Tuning a minibinder against a lipid transfer protein

The target, a phosphatidylglycerol/phosphatidylinositol transfer protein from Anaeramoeba flamelloides: MLKLLIVLLLVSTIYCKSWELCSSSEKDILTVKTVSIVPEPIQKGKNVTITFDGTLSEAIKDPANIHLEVYMSGIKIFTKDMDMCTAQNDVPCPISAGEHKLSQSFEVPAFVPTGEFTGKIVATNYDKKEVICIKFDEKIQG

The starting binder, a 64-residue minibinder: GDFFFQDEDFLKYLEERAKKGKEERKKVIRVATEFLIAAIKDNKPKNEKRIRAYSEYLKKAKAQ

Co-folded model of the target and the binder:
């Protein structure tokens, strides 16, 4: 009985996904297969890299935007808009339709609190069509 | 990146959230407390003004 309970507790913690697609994602240009966030947990004063592996239904062209919102305890603590085409990517714009592995890095300041943060990343193409929208729940340590 | 840390602007935002009600004020106090703790732990001279600002805000917010 006790051994089974311990195994069930361990299994339940192994498969916690830290991200999910937004409800708006049905028509997204990027159909994502995997999303990786490195490192986890996120480290203060260091970069975090998010990599999307998936398929674009159409090209991404200048100007394209990445919008980030971050919350702590339901309070928006940070928001930022970034130019997707000038961000550090392996493939410059225009990014052709088809299969891609797309990365974006963010600097995490050393002075932010540690703990759990929630947020949203929305990428939009030159014509304002949604490329991808994810929600996340991440821990910051350091 | 562009993580904005103009403490006066952030504290004004927190106070506007706190005015919305008792539950929002609890969240605001929690967030301000965590930023205060983080500034103390970072232990840099530039944080002295930040620590004072958050401490003074928290004294007022908790007294309400």

The site on the target is largely hydrophobic. Its strands supply M72, I75 to K80, E107 and F117, and its loops supply S73, G74 and P109 to P113. The binder meets it with an N-terminal loop and three helices. Mutations are always in the binder, and residues numbered above 64 always belong to the target.

Every structure and binding effect here is computed, not measured. Each mutant is built on the baseline, the best design so far, which at first is the starting binder.

Does V31->I/E34->Y bring about stronger binding than the baseline's? No, predicted binding weakens. Both positions lie on helix 2. V31 rests against the target's I75, whereas I31 meets M72 instead. Y34 keeps the glutamate's contacts with M72 and P113. Leaving I75 or trading an acid for a bulky ring could be the cost, but the pair cannot be separated.

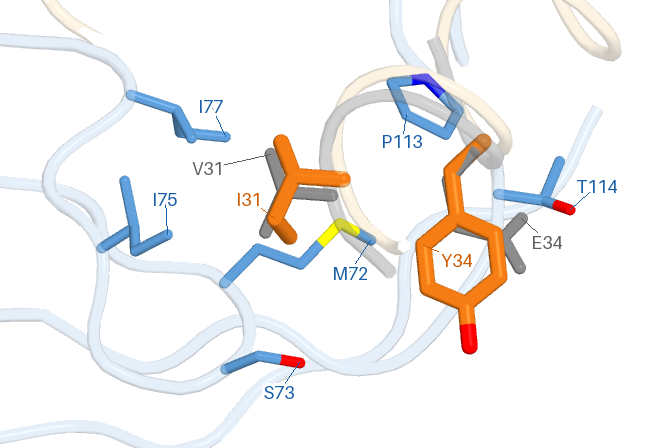
V31->I/E34->Y near the target's M72, I75 and P113, with old side chains gray, new ones orange and target residues blue. The close-ups each come from a single predicted structure, whose polar contacts are dashed; a bond that most other predictions lack is treated as absent in the text.

Where does D42->I land relative to the baseline? On par, by prediction. Aspartate and isoleucine at this helix 2 position both lean on the target's F111. A hydrophobic side chain might seem the natural partner for that ring, yet it finds no additional residue to touch.

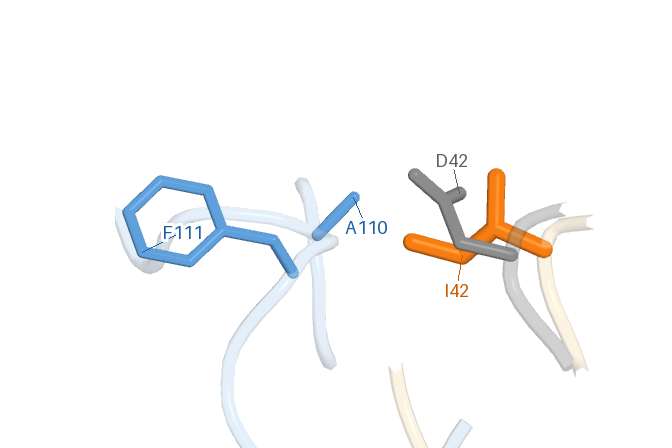
D42->I beside the target's A110 and F111.

Imagine a binder that differs from the baseline only by E24->I/E34->V. How would its affinity compare? It is predicted to be lower. Position 24 of helix 2 only grazes the target's I75, before and after, and V34 still meets M72 and P113. The contacts do not explain the drop. Two acids are gone, and both replacements are beta-branched, which generally suits a helix less well, so either mutation could contribute.

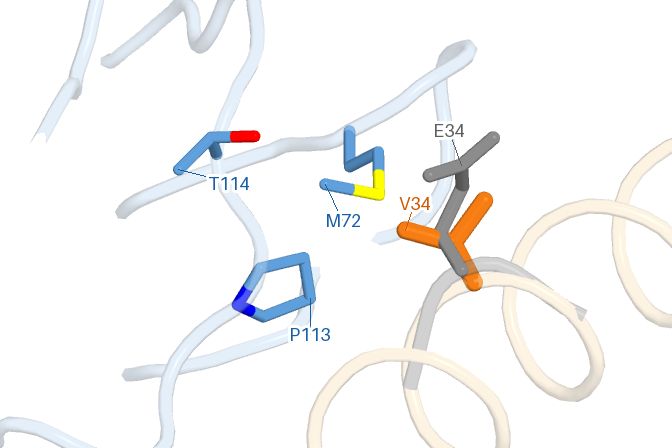
E34->V with the target's M72, P113 and T114.

Does E23->K strengthen binding? No, computed binding matches the baseline. Neither side chain at this helix 2 position makes a lasting contact with the target, which probably explains why even a charge reversal passes unnoticed.

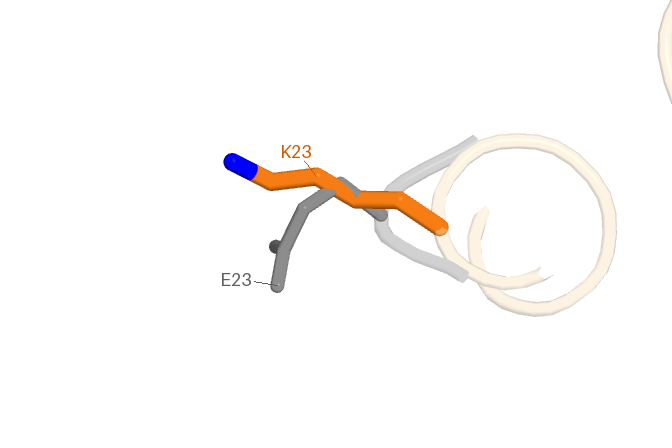
E23->K, with no target residue near enough to draw.

Where does D2->E fall against the baseline? The prediction puts them level. In the N-terminal loop, D2 lies against the target's K80, while the longer E2 leaves it and just brushes E107. The K80 contact from this position seems dispensable.

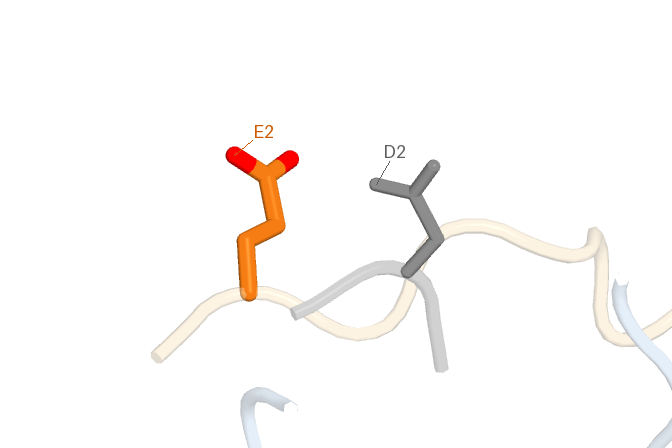
D2->E, with the old binder laid onto the new pose and no target residue close enough to show.

Suppose the only change is F5->L. How would affinity compare? Modelled affinity is roughly unchanged. This loop residue has no persistent partner on the target in either form, so in this baseline the smaller hydrophobic side chain has little to lose.

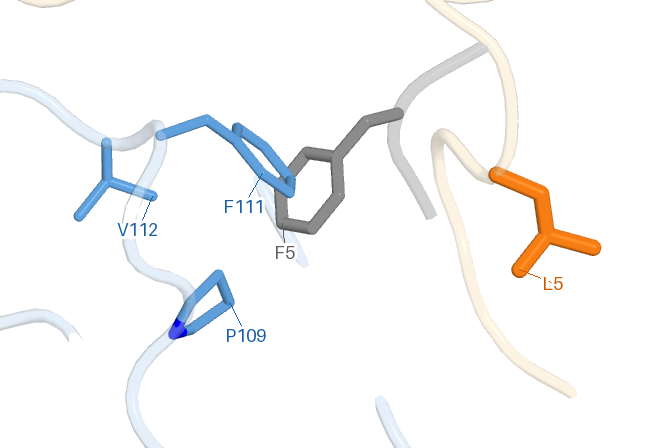
F5->L with the target's P109, F111 and V112.

Does E34->D give stronger binding? No, the model rates it about equal to the baseline. Aspartate is one carbon shorter but keeps the negative charge and the contacts with the target's M72 and P113. The exact length of the acid appears unimportant.

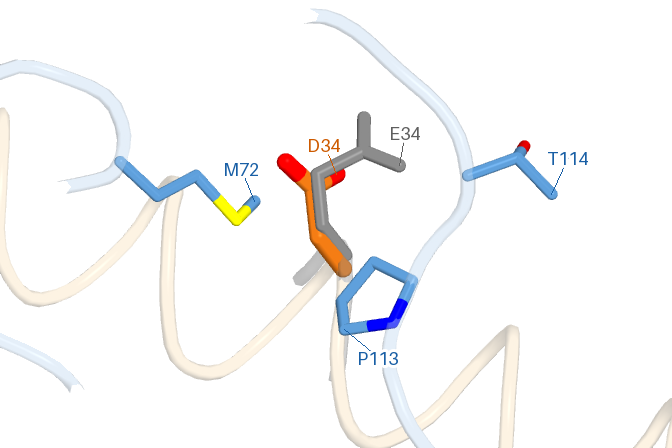
E34->D near the target's M72, P113 and T114.

Where does Y13->H/F35->W land relative to the baseline? Far above it in predicted binding. On helix 2, F35 touches just I77 and P113 of the target. The larger W35 keeps both and adds M72, F111, V112 and F117, spanning the hydrophobic surface from strands to loop. On helix 1, H13 gives up the tyrosine's hydrogen bond to the K76 backbone but lies against both K76 and I77.

Elsewhere, the binder's A38 gains V112, while K27 leaves I75 and E34 leaves P113. Fuller coverage of the hydrophobic patch is a plausible reason for the gain, though this mutant cannot apportion the credit. Both mutations enter the baseline.

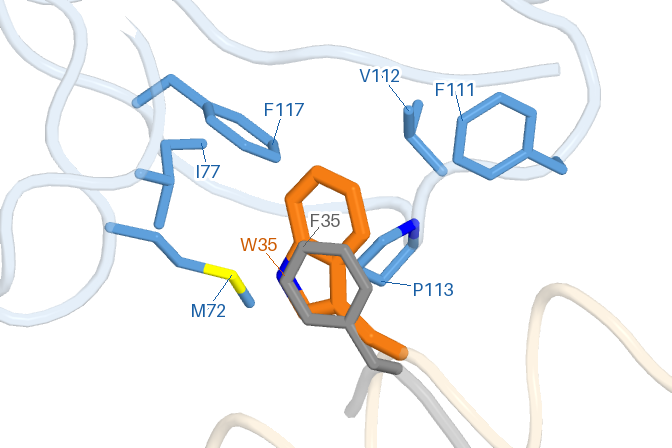
F35->W among the target's M72, I77, F111, V112, P113 and F117.

Picture the new baseline with F4->W. How would its affinity compare? It is expected to be comparable. In this baseline the loop's F4 rests on the target's K80. W4 moves to E107, the neighboring F3 loses E107 and P109, and K27 returns to I75. The loop seems able to exchange contacts with little net effect.

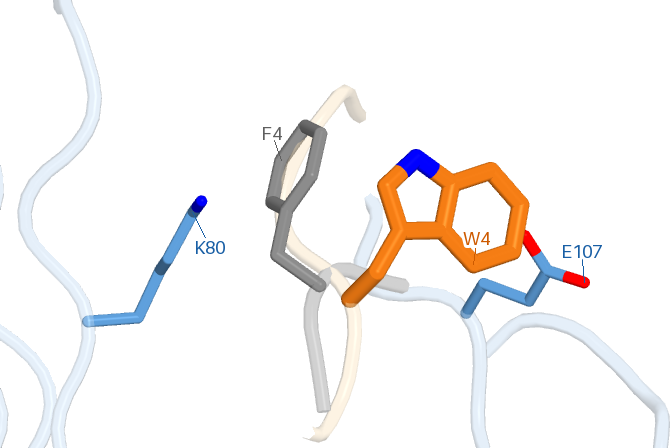
F4->W with the target's K80 and E107.

Does F4->D bring about stronger binding? No, predicted binding stays about the same. D4 only skims the target's F78 and K80, forming no salt bridge with the lysine, and K27 again reaches I75. Since a small acid serves as well as an aromatic ring, position 4 probably carries little of the interface.

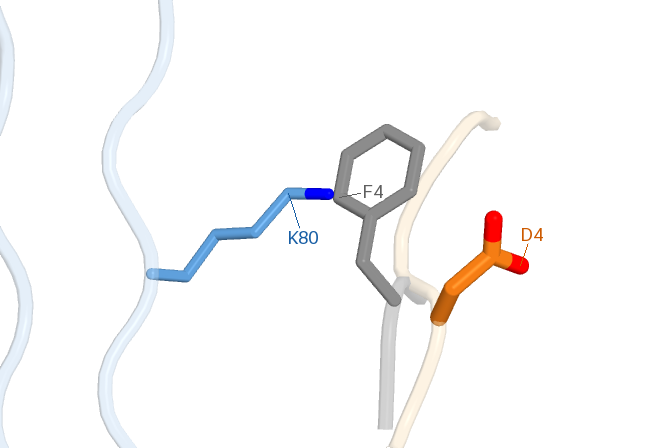
F4->D beside the target's K80.

Where does R50->K stand against the baseline? Far below it, according to the prediction. R50 reaches from helix 3 to the target's F111, whereas K50 holds no steady contact, and the pose shifts. H13 loses I77, W35 loses F117 and A38 loses V112. New contacts from F5 to I77, H13 to the K76 backbone and K27 to I75 do not compensate. Arginine's longer reach and flat guanidinium group, well suited to an aromatic face, likely provide something that charge alone cannot.

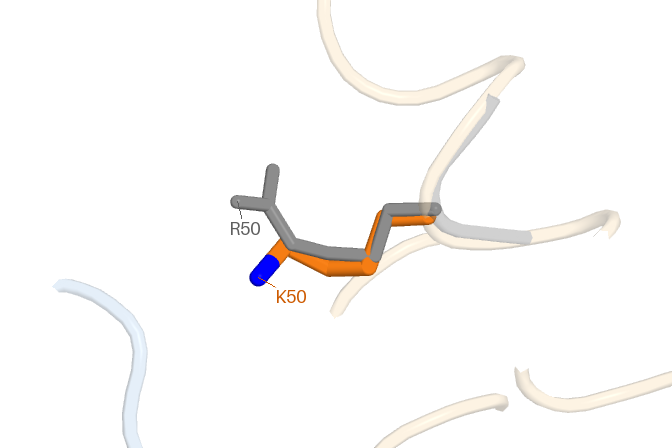
R50->K, with the old binder laid onto the new pose and no target residue within drawing range.

Imagine changing only I37->T. How would affinity compare? Predicted affinity is higher. Neither residue at this helix 2 position keeps a contact with the target, so the contacts offer no explanation. An indirect effect on the binder's own fold is possible. T37 joins H13 and W35 in the baseline.

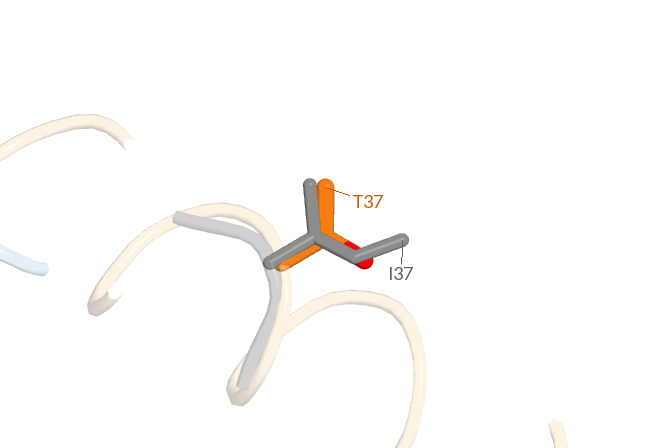
I37->T, with no target residue close enough to appear.

Does E15->D/E34->K strengthen binding? No, computed binding weakens sharply. Position 15 on helix 1 stays clear of the target. K34 keeps M72 and adds P113, and the binder's L14 gains I75, but W35 loses M72, H13 loses I77 and F4 loses K80. The lysine may disturb the seating of the adjacent tryptophan, although D15 cannot be excluded.

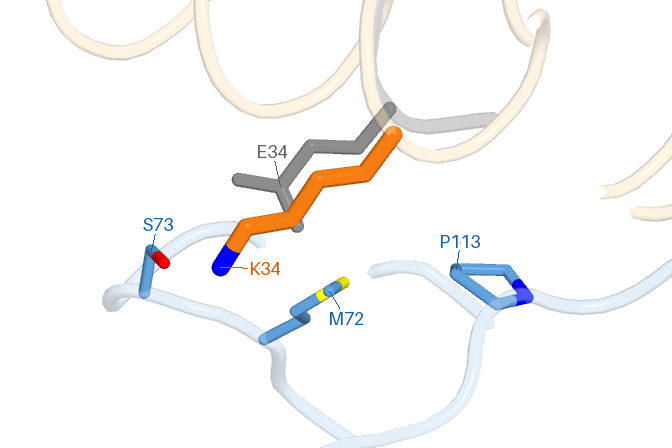
E34->K near the target's M72, S73 and P113.

Where does D9->E/E34->K land relative to the baseline? Far below it in the model. Position 9 on helix 1 also has no stable target contact. K34 again touches M72 and P113, and K27 gains I75, while W35 loses M72 and F117, and H13 loses I77. Two large losses now share K34, each paired with a mild swap away from the interface. That points to the lysine without isolating it.

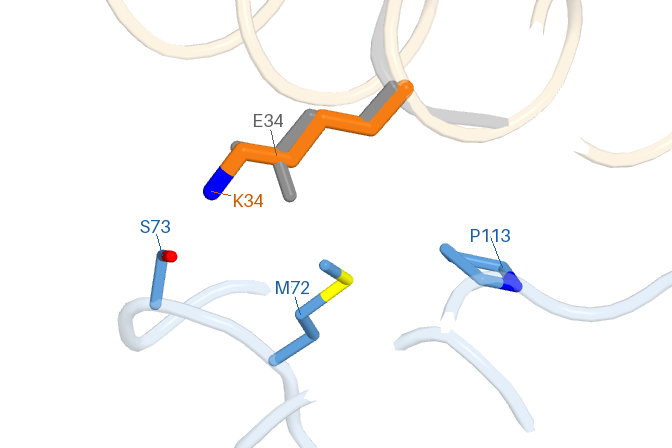
E34->K with the target's M72, S73 and P113.

Suppose the baseline carries just A38->I. How would its affinity compare? It is predicted to be much lower. A38 sits on helix 2 against the target's V112 and P113, and isoleucine adds F111. However, H13 loses I77, F4 loses K80 and F5 loses its contact in this baseline with F111. H13 bonds to the K76 backbone, K27 reaches I75 and E34 reaches P113, all without rescuing it. The extra bulk probably keeps the helix from sitting as it does with alanine.

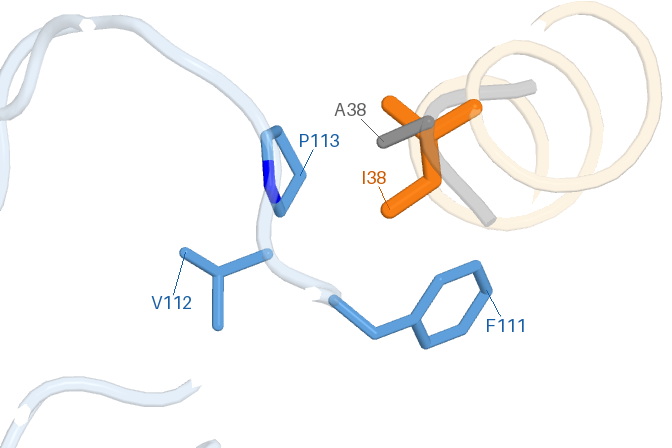
A38->I against the target's F111, V112 and P113.

Does H13->Y bring about stronger binding? No, predicted binding falls steeply. This restores the starting residue while keeping W35 and T37. Y13 touches the target's K76 but not I77, and W35 loses V112. The loop also rearranges, with F4 moving from K80 to F78 and F5 from F111 to I77, and K27 regains I75. Histidine therefore matters in its own right in this background, perhaps because its smaller ring fits the strand while letting W35 settle fully.

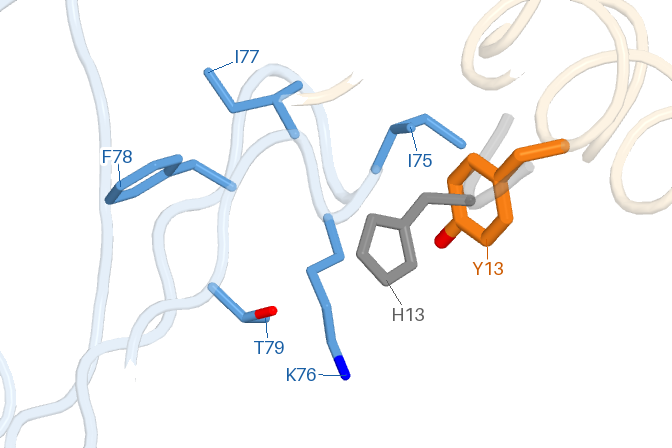
H13->Y along the target's strand from I75 to T79.

Where does R17->K/A39->R fall against the baseline? Its computed binding is far below. On helix 1, R17 lies on the target's I75 and hydrogen-bonds to the G74 backbone, and lysine keeps only the I75 contact. On helix 2, A39 hardly reaches F111, whereas R39 presses against it. H13 trades I77 for the K76 backbone bond, W35 loses V112 and F4 loses K80, while K27 gains I75 and E34 gains P113. The missing G74 bond, crowding at F111 or both could be responsible.

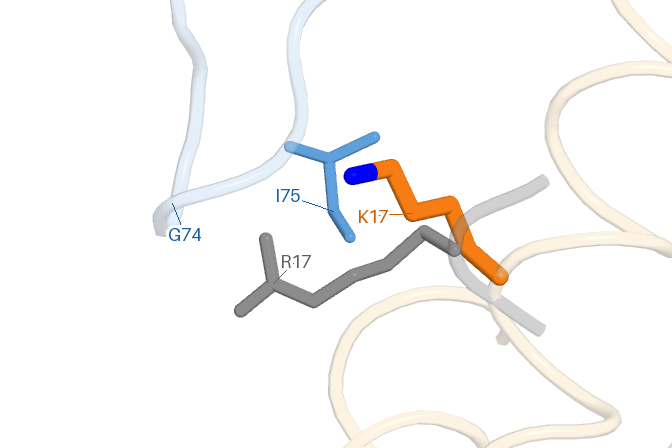
R17->K beside the target's G74 and I75.

Imagine a binder that differs only by D2->N/A38->E. How would its affinity compare? Much lower affinity is expected. Position 2 stays marginal, brushing F78 and K80 instead of E107. E38 keeps V112 and P113 and forms a salt bridge with K44 of the target. Even so, W35 loses F111, H13 loses I77 and F4 loses K80, with the same gains at H13, K27 and E34 as under A38->I. The resemblance suggests that size at 38 is again the trouble, though N2 may contribute.

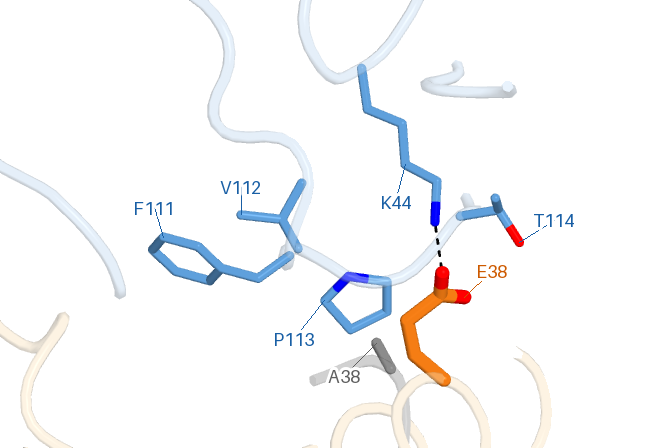
A38->E with the target's K44, F111, V112 and P113.

Does F4->W strengthen binding with T37 in place? No, predicted binding matches the baseline. W4 keeps the target's K80 and adds F78, while the binder's E34 loses M72. Position 4 again appears tolerant, and the baseline stays as it is.

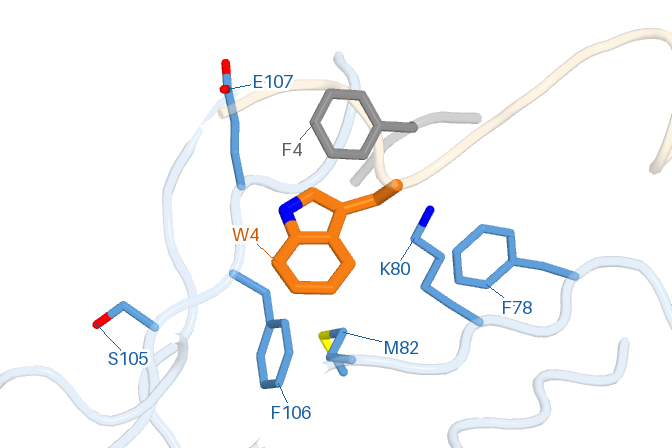
F4->W near the target's F78, K80 and E107.

The best design overall carries Y13->H/F35->W/I37->T. It is predicted to bind far better than the starting binder, and its interface is modelled with confidence.

Its sequence: GDFFFQDEDFLKHLEERAKKGKEERKKVIRVATEWLTAAIKDNKPKNEKRIRAYSEYLKKAKAQ

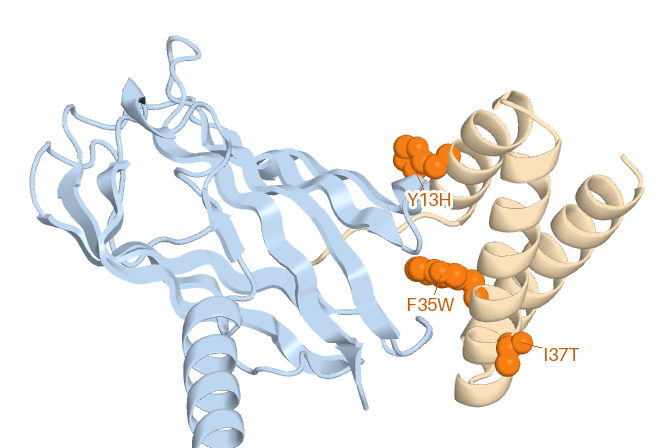
The whole final complex, with the target pale blue, the binder pale orange and side chains that differ from the start as orange spheres.

What does this target want from a binder? The predictions favor a large aromatic at binder position 35, where tryptophan covers the target's M72, I77, F111, V112, P113 and F117, together with histidine at 13 against K76 and I77. Every large predicted loss includes losing the contact between position 13 and I77. The predictions also favor a small alanine at 38 against V112 and P113, and arginine at 50 against F111. Threonine at 37 is preferred to isoleucine, for reasons the contacts do not reveal.

With less certainty, because the evidence comes from paired mutations, the predictions favor an acid at 34, valine at 31, alanine at 39 and arginine at 17 for its bond to the G74 backbone. Binder positions 2, 4, 5, 23 and 42 tolerate the single substitutions tried, with no predicted gain.

The changes to avoid, by these predictions, are bulk at 38, tyrosine at 13 alongside W35, lysine at 50 and probably lysine at 34. An added contact, even a salt bridge, seems a poor trade when it unsettles H13 and W35.